Designing an antibody Fv against a Microvirga transcriptional regulator

The target was a transcriptional regulator from Microvirga: MSKPEILTADIARDRVLNTALNNLPPDLARHRILDSTEAATFWGVSVPHWRRLYRANEVPAPIKLGARKLGWRVGDLIDALAARAA

The starting Fv, with VH and VL each numbered sequentially, was: VH: QVQLKQSGPGLVQPGGSLSITCTVSGFSLTRDLVHWVRQSPGKGLEWLGVIDNDDDKLYNTPFTSRLSINKDNSKSQVFFKMNSLQSNDTAIYYCARSSRLFFLAFDYWGQGTLVTVSA VL: DIQMTQSPVILSVSPGERVSFSCRASQSISSELHWYQQRTNGSPRLLIKYASFLESGIPSRFSGSGSGTDFTLSINSVESEDIADYYCQQSRRLPLTFGAGTKLELK

The predicted pose of the binder on its target:
């Protein structure tokens, strides 16, 4: 790993801001809720891999948004990436 | 301009059922969410449940056995039904919108429907 | 369930004064705190979302601050149209919960 984890978290945040949350202030963008596909993309894994991670409690726990729908807050994912770098 | 308009007030006998229609305009039920919140003197503001853009529903636990939320996207209508009402269900019932991006803050509210449960 | 405690129950102030409303959560809610105004016979109106983000169309005399468990709504110069009840609501955990409210009245 040649890059610090903080830089990786900043890149993932910028990608979310550029593709999903156009023109939102960064502090407000932290509160956007991502679905499983978006969260997997943010984390840099496949959806099946993402599923294994949250079922194993290796990433932030999902928010239940409905009977079958799960979500993750962008800010929680950013903070988790930053904590791994520390 | 976003609006939520609710069907008019109701008088319900104990054990009866409540039905409220929330008709929305200025946004699409296929994109944004509609929540139901009630306001009573005894318990203040209480979140009752939500129907999301994909017709998934989530109900506050005390209400799961007697609450049903449905919608018709093409008519821009959300239907609230609650069964087995008692006197402590007397309240003003609101429908309220949240953005798909920020699911859980209520940026627009209906005018409210007063529901009185009396013998 | 996360309990939201608002204080005081009633605020009495003169026009033009600064007023602050307190809301405390029973556990950390990060910045997932929203403020509503409700005038007599009206529906709640969103003022501030996520502790500090002023909703479109809300006068700039309203502001919010805080994170974790302690939150403040402020009006820097109270006007007569601000007579209302004010409620906080958390969105960190389900079920969504509201405070009991603070009534603002003018002397």
């Amino acid at each position: 790993m040649s890059k610090p984890e903080i830089l990786t978290a900043d890149i993932a945040r910028d990608r979310v801001l550029n593709t999903a949350l156009n023109n939102l202030p960064p502090d407000l963008a932290r509160h956007r809720i991502l679905d499983s596909t978006e969260a997997a993309t943010f984390w840099g894994v496949s959806v099946p891999h993402w599923r294994r991670l949250y079922r194993a409690n290796e990433v932030p726990a999902p928010i239940k948004l409905g009977a079958r729908k799960l979500g993750w807050r962008v800010g929680d994912l950013i903070d988790a990436l930053a904590a791994r770098a520390a | 301009q976003v609006q939520l308009k609710q069907s008019g007030p109701g008088l319900v006998q104990p054990g009866g059922s409540l039905s409220i229609t929330c008709t929305v305009s200025g946004f699409s039920l296929t994109r944004d969410l509609v929540h139901w919140v009630r306001q009573s003197p005894g318990k203040g503001l209480e979140w009752l449940g939500v129907i999301d853009n994909d017709d998934d529903k989530l109900y506050n636990t005390p209400f799961t056995s007697r609450l049903s939320i449905n919608k018709d996207n093409s008519k821009s209508q959300v239907f609230f039904k609650m069964n087995s009402l008692q006197s402590n269900d007397t309240a003003i019932y609101y429908c309220a919108r949240s953005s798909r991006l920020f699911f859980l803050a209520f940026d627009y509210w209906g005018q409210g429907t007063l529901v009185t449960v009396s013998a | 369930d996360i309990q939201m405690t608002q204080s005081p129950v009633i605020l009495s102030v003169s026009p033009g004064e600064r007023v602050s409303f307190s809301c405390r959560a029973s556990q950390s809610i990060s910045s997932e705190l929203h403020w509503y105004q409700q005038r007599t016979n009206g529906s709640p109106r969103l003022l501030i979302k996520y502790a500090s983000f002023l909703e479109s169309g809300i006068p700039s005399r309203f502001s919010g601050s805080g994170s974790g468990t302690d939150f403040t709504l402020s009006i820097n110069s109270v006007e007569s149209e601000d007579i209302a009840d004010y409620y906080c609501q958390q969105s960190r955990r389900l079920p969504l919960t509201f405070g009991a409210g603070t009534k603002l009245e003018l002397k």

All structures and binding effects described here were predicted by computation, and none was measured in a laboratory.

Trial 1. With VH p.Asp56Asn, VH p.Leu101Arg and VL p.Arg92Tyr in place, predicted binding was far weaker than for the starting design, which remained the reference. Originally, VH Asp56 lay against target Gly66, VH Leu101 against target Arg32, and VL Arg92 formed a salt bridge with target Asp76. The variant could not be placed reliably, so its contacts were unknown. Removing that bridge or adding positive charge beside target Arg32 may have hurt.

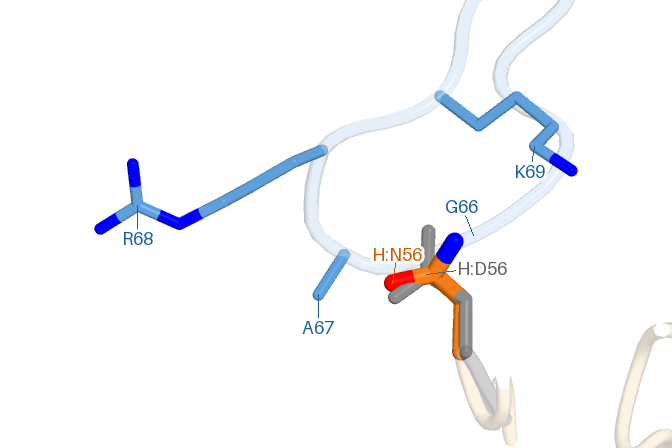
VH p.Asp56Asn overlaid on the reference pose near target Gly66 to Lys69, with the old side chain gray, the new one orange and target residues blue. Here and below, any dashes link polar atoms that lie close in one sampled model; the text counts only contacts that most of the models share.

Trial 2. Together, VH p.Asp56Pro, VH p.Phe102Trp and VH p.Phe103Asn greatly weakened predicted affinity and were discarded. In the reference, VH Phe102 nestled among target Leu24, Leu28, His31 and Arg32, while VH Phe103 covered target Ile33 and Leu65. No dependable pose emerged for the variant. A bulkier ring and a polar amide might have suited these largely hydrophobic surfaces poorly, but no change was tested alone.

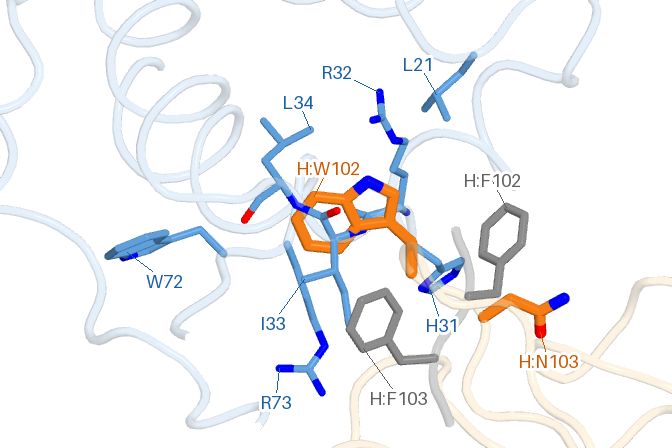
VH p.Phe102Trp and VH p.Phe103Asn overlaid on the reference pose, with target residues including His31, Arg32 and Ile33.

Trial 3. The variant with VL p.Glu32Asp, VL p.Phe53Met and VL p.Arg92Gln was dropped, as it was predicted to bind far worse. VL Glu32 and VL Arg92 had formed salt bridges with target Arg73 and Asp76, respectively, and VL Phe53 had rested on target Asp27 and Leu28. The new arrangement was too uncertain to show which change mattered.

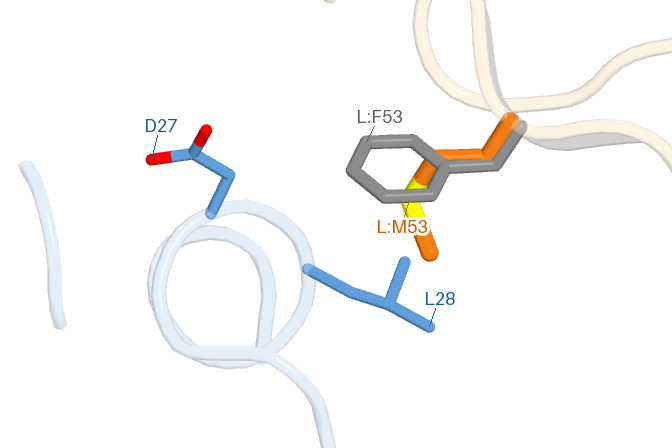
VL p.Phe53Met overlaid on the reference pose beside target Asp27 and Leu28.

Trial 4. For VH p.Leu104Phe, predicted binding improved relative to the reference, and the variant took its place. The leucine, in CDR-H3, had only grazed target Arg73. The phenylalanine instead settled against target Ile33 and Leu65, which VH Phe103 also contacted. Its larger ring probably buried more of this hydrophobic patch.

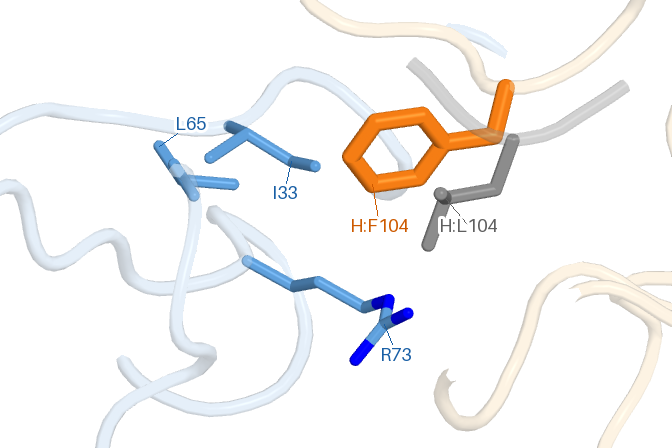
VH p.Leu104Phe with target Ile33, Leu65 and Arg73.

Trial 5. After VH p.Ser98Ala and VL p.Phe53Tyr, computed affinity was higher, and both changes entered the reference. Neither residue at VH position 98 made lasting contact with the target. In CDR-L2, VL Tyr53 lay against target Pro25, Asp27 and Leu28, just as the phenylalanine had in the preceding reference. The contacts therefore did not explain the gain, and neither change could be credited alone.

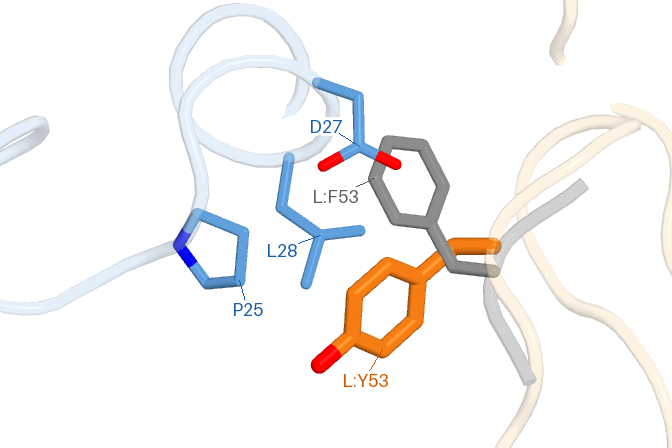
VL p.Phe53Tyr with target Pro25, Asp27 and Leu28.

Trial 6. With VH p.Leu101Tyr in place, modelled binding was weaker than for the reference, so leucine stayed. This CDR-H3 position kept its backbone hydrogen bond to the backbone of target Ile33, and the tyrosine added packing against target Arg32. An added contact was thus no guarantee of improvement, and the cause of the loss was unclear.

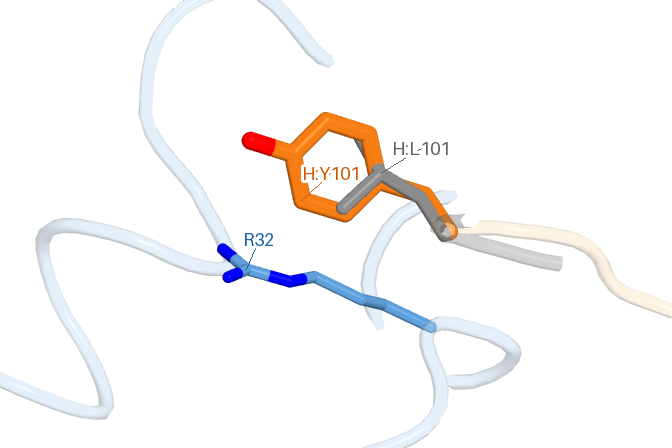
VH p.Leu101Tyr beside target Arg32.

Trial 7. VL p.Ser91Gly left predicted affinity about as it was and was not adopted. This CDR-L3 residue hydrogen-bonded to target Arg73 through its backbone, which glycine could do too. Elsewhere, VL Tyr53 gained a hydrogen bond to target Asp27, while VH Asp56 lost one to the backbone of target Lys69. The serine side chain appeared dispensable.

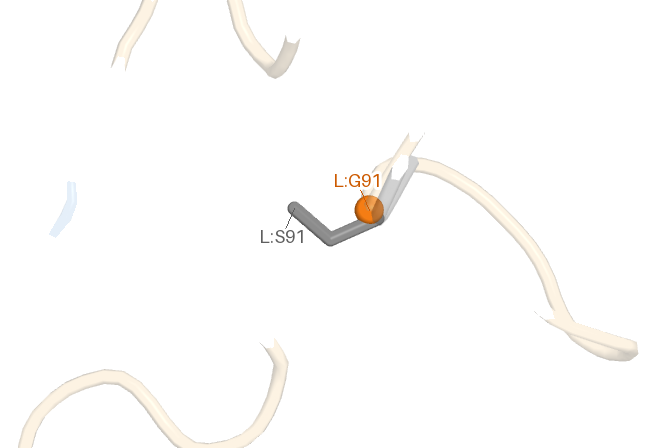
VL p.Ser91Gly, with no target residue near enough to be drawn.

Trial 8. The VH p.Lys57Ile variant brought no clear gain or loss in predicted binding, and the reference stood. Lysine and isoleucine at this CDR-H2 position made the same main-chain hydrogen bond with the backbone of target Ala67. That probably explained why exchanging a charged side chain for a hydrophobic one mattered so little.

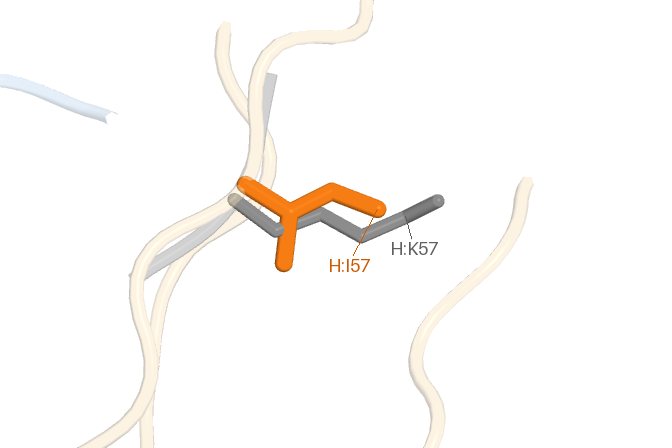
VH p.Lys57Ile, with no target residue within drawing distance.

Trial 9. For VH p.Asp56Pro, VH p.Leu101Asn and VH p.Phe103Tyr, computed binding deteriorated relative to the reference, and none was kept. VH Asp56 had hydrogen-bonded to the backbone of target Ala67, Arg68 and Lys69, whereas proline, lacking a polar side chain, merely rested on target Gly66. VH Asn101 packed against and hydrogen-bonded to target Arg32 but lost the backbone bond to target Ile33. VH Tyr103 still covered target Ile33 and Leu65, and VH Asp52 gained packing against target Lys69. The lost hydrogen bonds plausibly outweighed the additions.

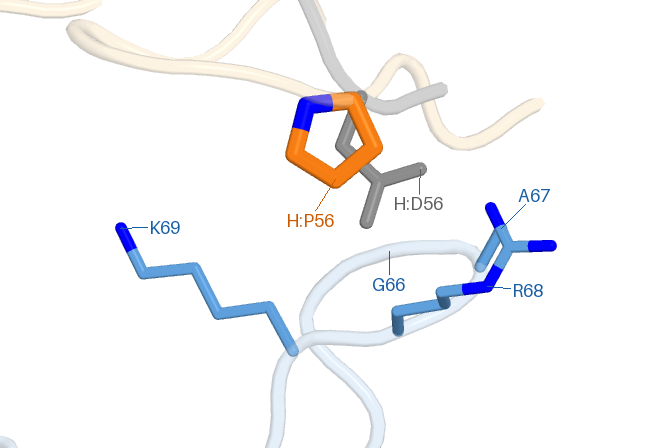
VH p.Asp56Pro with target Gly66, Ala67, Arg68 and Lys69.

Trial 10. After VH p.Asp56Glu, VL p.Ser31His and VL p.Tyr53Gly, predicted affinity was lower, and the reference was retained. The longer VH Glu56 formed a salt bridge with target Arg68, but of its hydrogen bonds to that loop's backbone, only the one to Ala67 survived. VH Lys57 also lost its bond to target Ala67. VL His31, like the serine, only brushed target His31, and VL Gly53 gave up the packing against target Pro25, Asp27 and Leu28. The missing ring, the disturbed loop contacts or both could have been responsible.

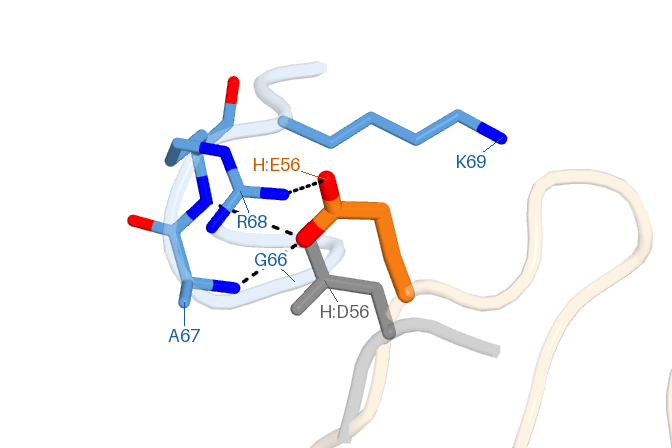
VH p.Asp56Glu with target Gly66, Ala67, Arg68 and Lys69.

Trial 11. With VL p.Glu32Tyr in place, predicted binding was far weaker than for the reference, and the change was rejected. The CDR-L1 glutamate had made a salt bridge with target Arg73 and a hydrogen bond to target His31. Tyrosine lay against both residues but made neither bond, and VL Arg92 lost its backbone hydrogen bond to target Arg73. This isolated change suggested that packing could not replace a negative charge facing that arginine.

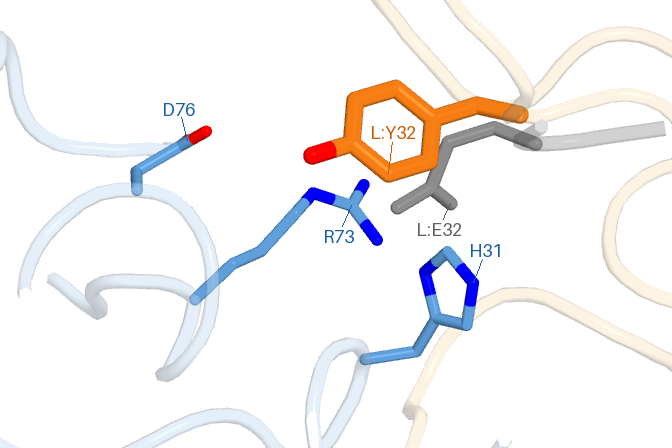
VL p.Glu32Tyr with target His31, Arg73 and Asp76.

Trial 12. The pairing of VH p.Asp55Thr and VL p.Tyr50Arg sharply weakened computed affinity and was set aside. VH Asp55 had made no persistent target contact, whereas VL Tyr50 had leaned on target Leu28 and His31. A charged arginine may have been a poor substitute for the ring there, but without a trustworthy pose or separate tests, the cause remained open.

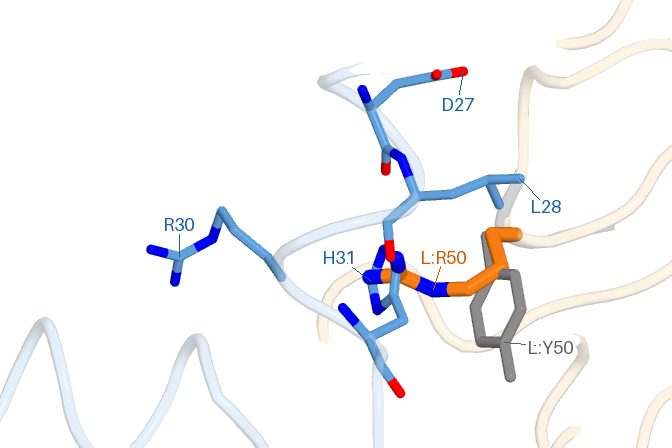
VL p.Tyr50Arg overlaid on the reference pose near target Asp27, Leu28, Arg30 and His31.

Trial 13. The variant with VH p.Leu58Met, VH p.Leu101Ser and VH p.Phe104Tyr was predicted to bind worse and was dropped. VH Met58 kept contact with target Lys64 and Gly66 but lost Leu65. VH Ser101 touched target Arg32 but lacked the backbone bond to target Ile33. VH Tyr104 only skimmed target Lys64 and Leu65, where phenylalanine had covered Ile33, Ile63 and Leu65. Each position lost an interaction, so any could have contributed.

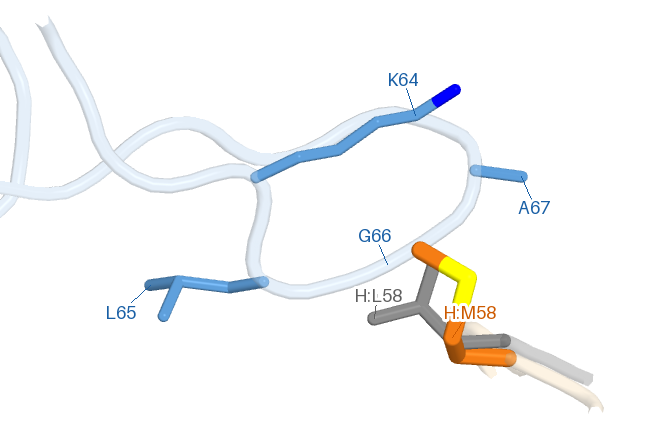
VH p.Leu58Met with target Lys64, Leu65, Gly66 and Ala67.

Trial 14. For VH p.Leu101Ile, modelled binding persisted essentially unchanged, and the reference kept its leucine. Isoleucine preserved the backbone bond to target Ile33 and added packing against target Arg32. Tyrosine had made the same contacts yet fared worse, which suggested that a medium-sized aliphatic side chain suited this position better than a large ring.

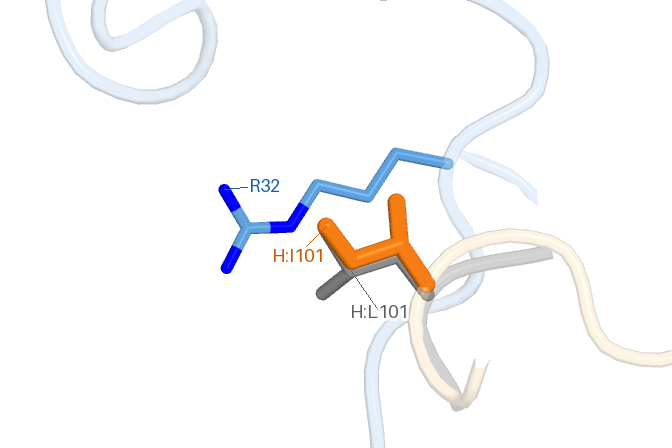
VH p.Leu101Ile beside target Arg32.

Trial 15. After VL p.Ser31Gln, VL p.Glu32Asp and VL p.Leu94Val, predicted affinity was higher, and the variant became the reference. VL Gln31 packed against target His31, which serine had scarcely reached. VL Asp32 lost the hydrogen bond to target His31 but preserved the salt bridge with target Arg73. VL Val94 rested on target Ile63, whereas leucine had only grazed target Lys64. New packing with the charge pair intact probably helped, although the individual contributions were not separated.

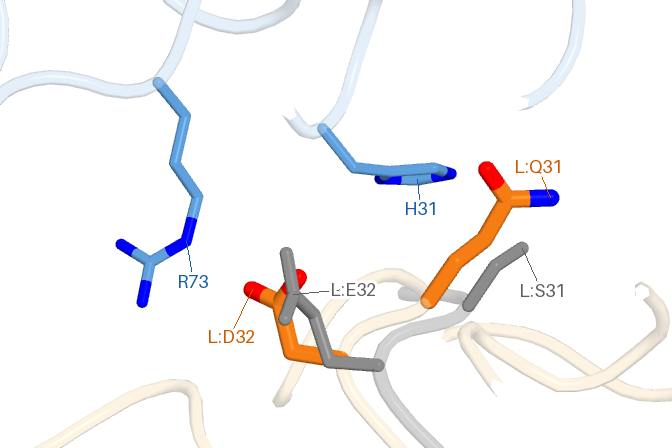
VL p.Glu32Asp and VL p.Ser31Gln with target His31 and Arg73.

The best design overall came from trial 15: VH: QVQLKQSGPGLVQPGGSLSITCTVSGFSLTRDLVHWVRQSPGKGLEWLGVIDNDDDKLYNTPFTSRLSINKDNSKSQVFFKMNSLQSNDTAIYYCARASRLFFFAFDYWGQGTLVTVSA VL: DIQMTQSPVILSVSPGERVSFSCRASQSISQDLHWYQQRTNGSPRLLIKYASYLESGIPSRFSGSGSGTDFTLSINSVESEDIADYYCQQSRRVPLTFGAGTKLELK

It carried VH p.Ser98Ala, VH p.Leu104Phe, VL p.Ser31Gln, VL p.Glu32Asp, VL p.Phe53Tyr and VL p.Leu94Val. It was predicted to bind far better than the starting design, and its interface was modelled with moderate confidence.

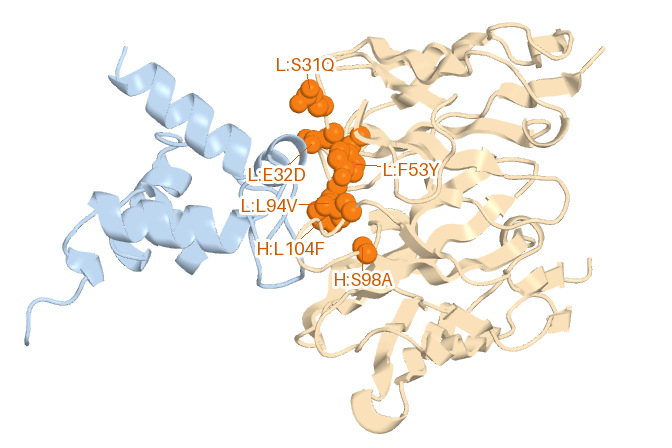
The whole final complex, with the target pale blue, the binder pale orange and side chains that differ from the start as orange spheres.

The predictions favored a hydrophobic CDR-H3, with VH Phe102 against target Leu24, Leu28, His31 and Arg32, and VH Phe103 and Phe104 over target Ile33 and Leu65. VH Leu58 and VL Val94 extended that packing along target residues 63 to 66, while VL Tyr50, Tyr53 and Gln31 met the surface around target Leu28 and His31. At VH position 101, they favored leucine or isoleucine, with the backbone bonded to target Ile33.

Among polar contacts, the predictions favored an acidic residue at VL position 32 facing target Arg73, and VH Asp56 bonded to the backbone of target residues 67 to 69. The best design also retained salt bridges from VH Asp52 and Asp54 to target Lys69 and from VL Arg92 to target Asp76, though these were never tested alone. The clearest changes to avoid were tyrosine at VL position 32 or VH position 101. Less certainly, because the changes came in groups, the predictions disfavored replacing VH Asp56 or VL Arg92, removing the rings at VL positions 50 and 53, and making the hydrophobic CDR-H3 residues more polar.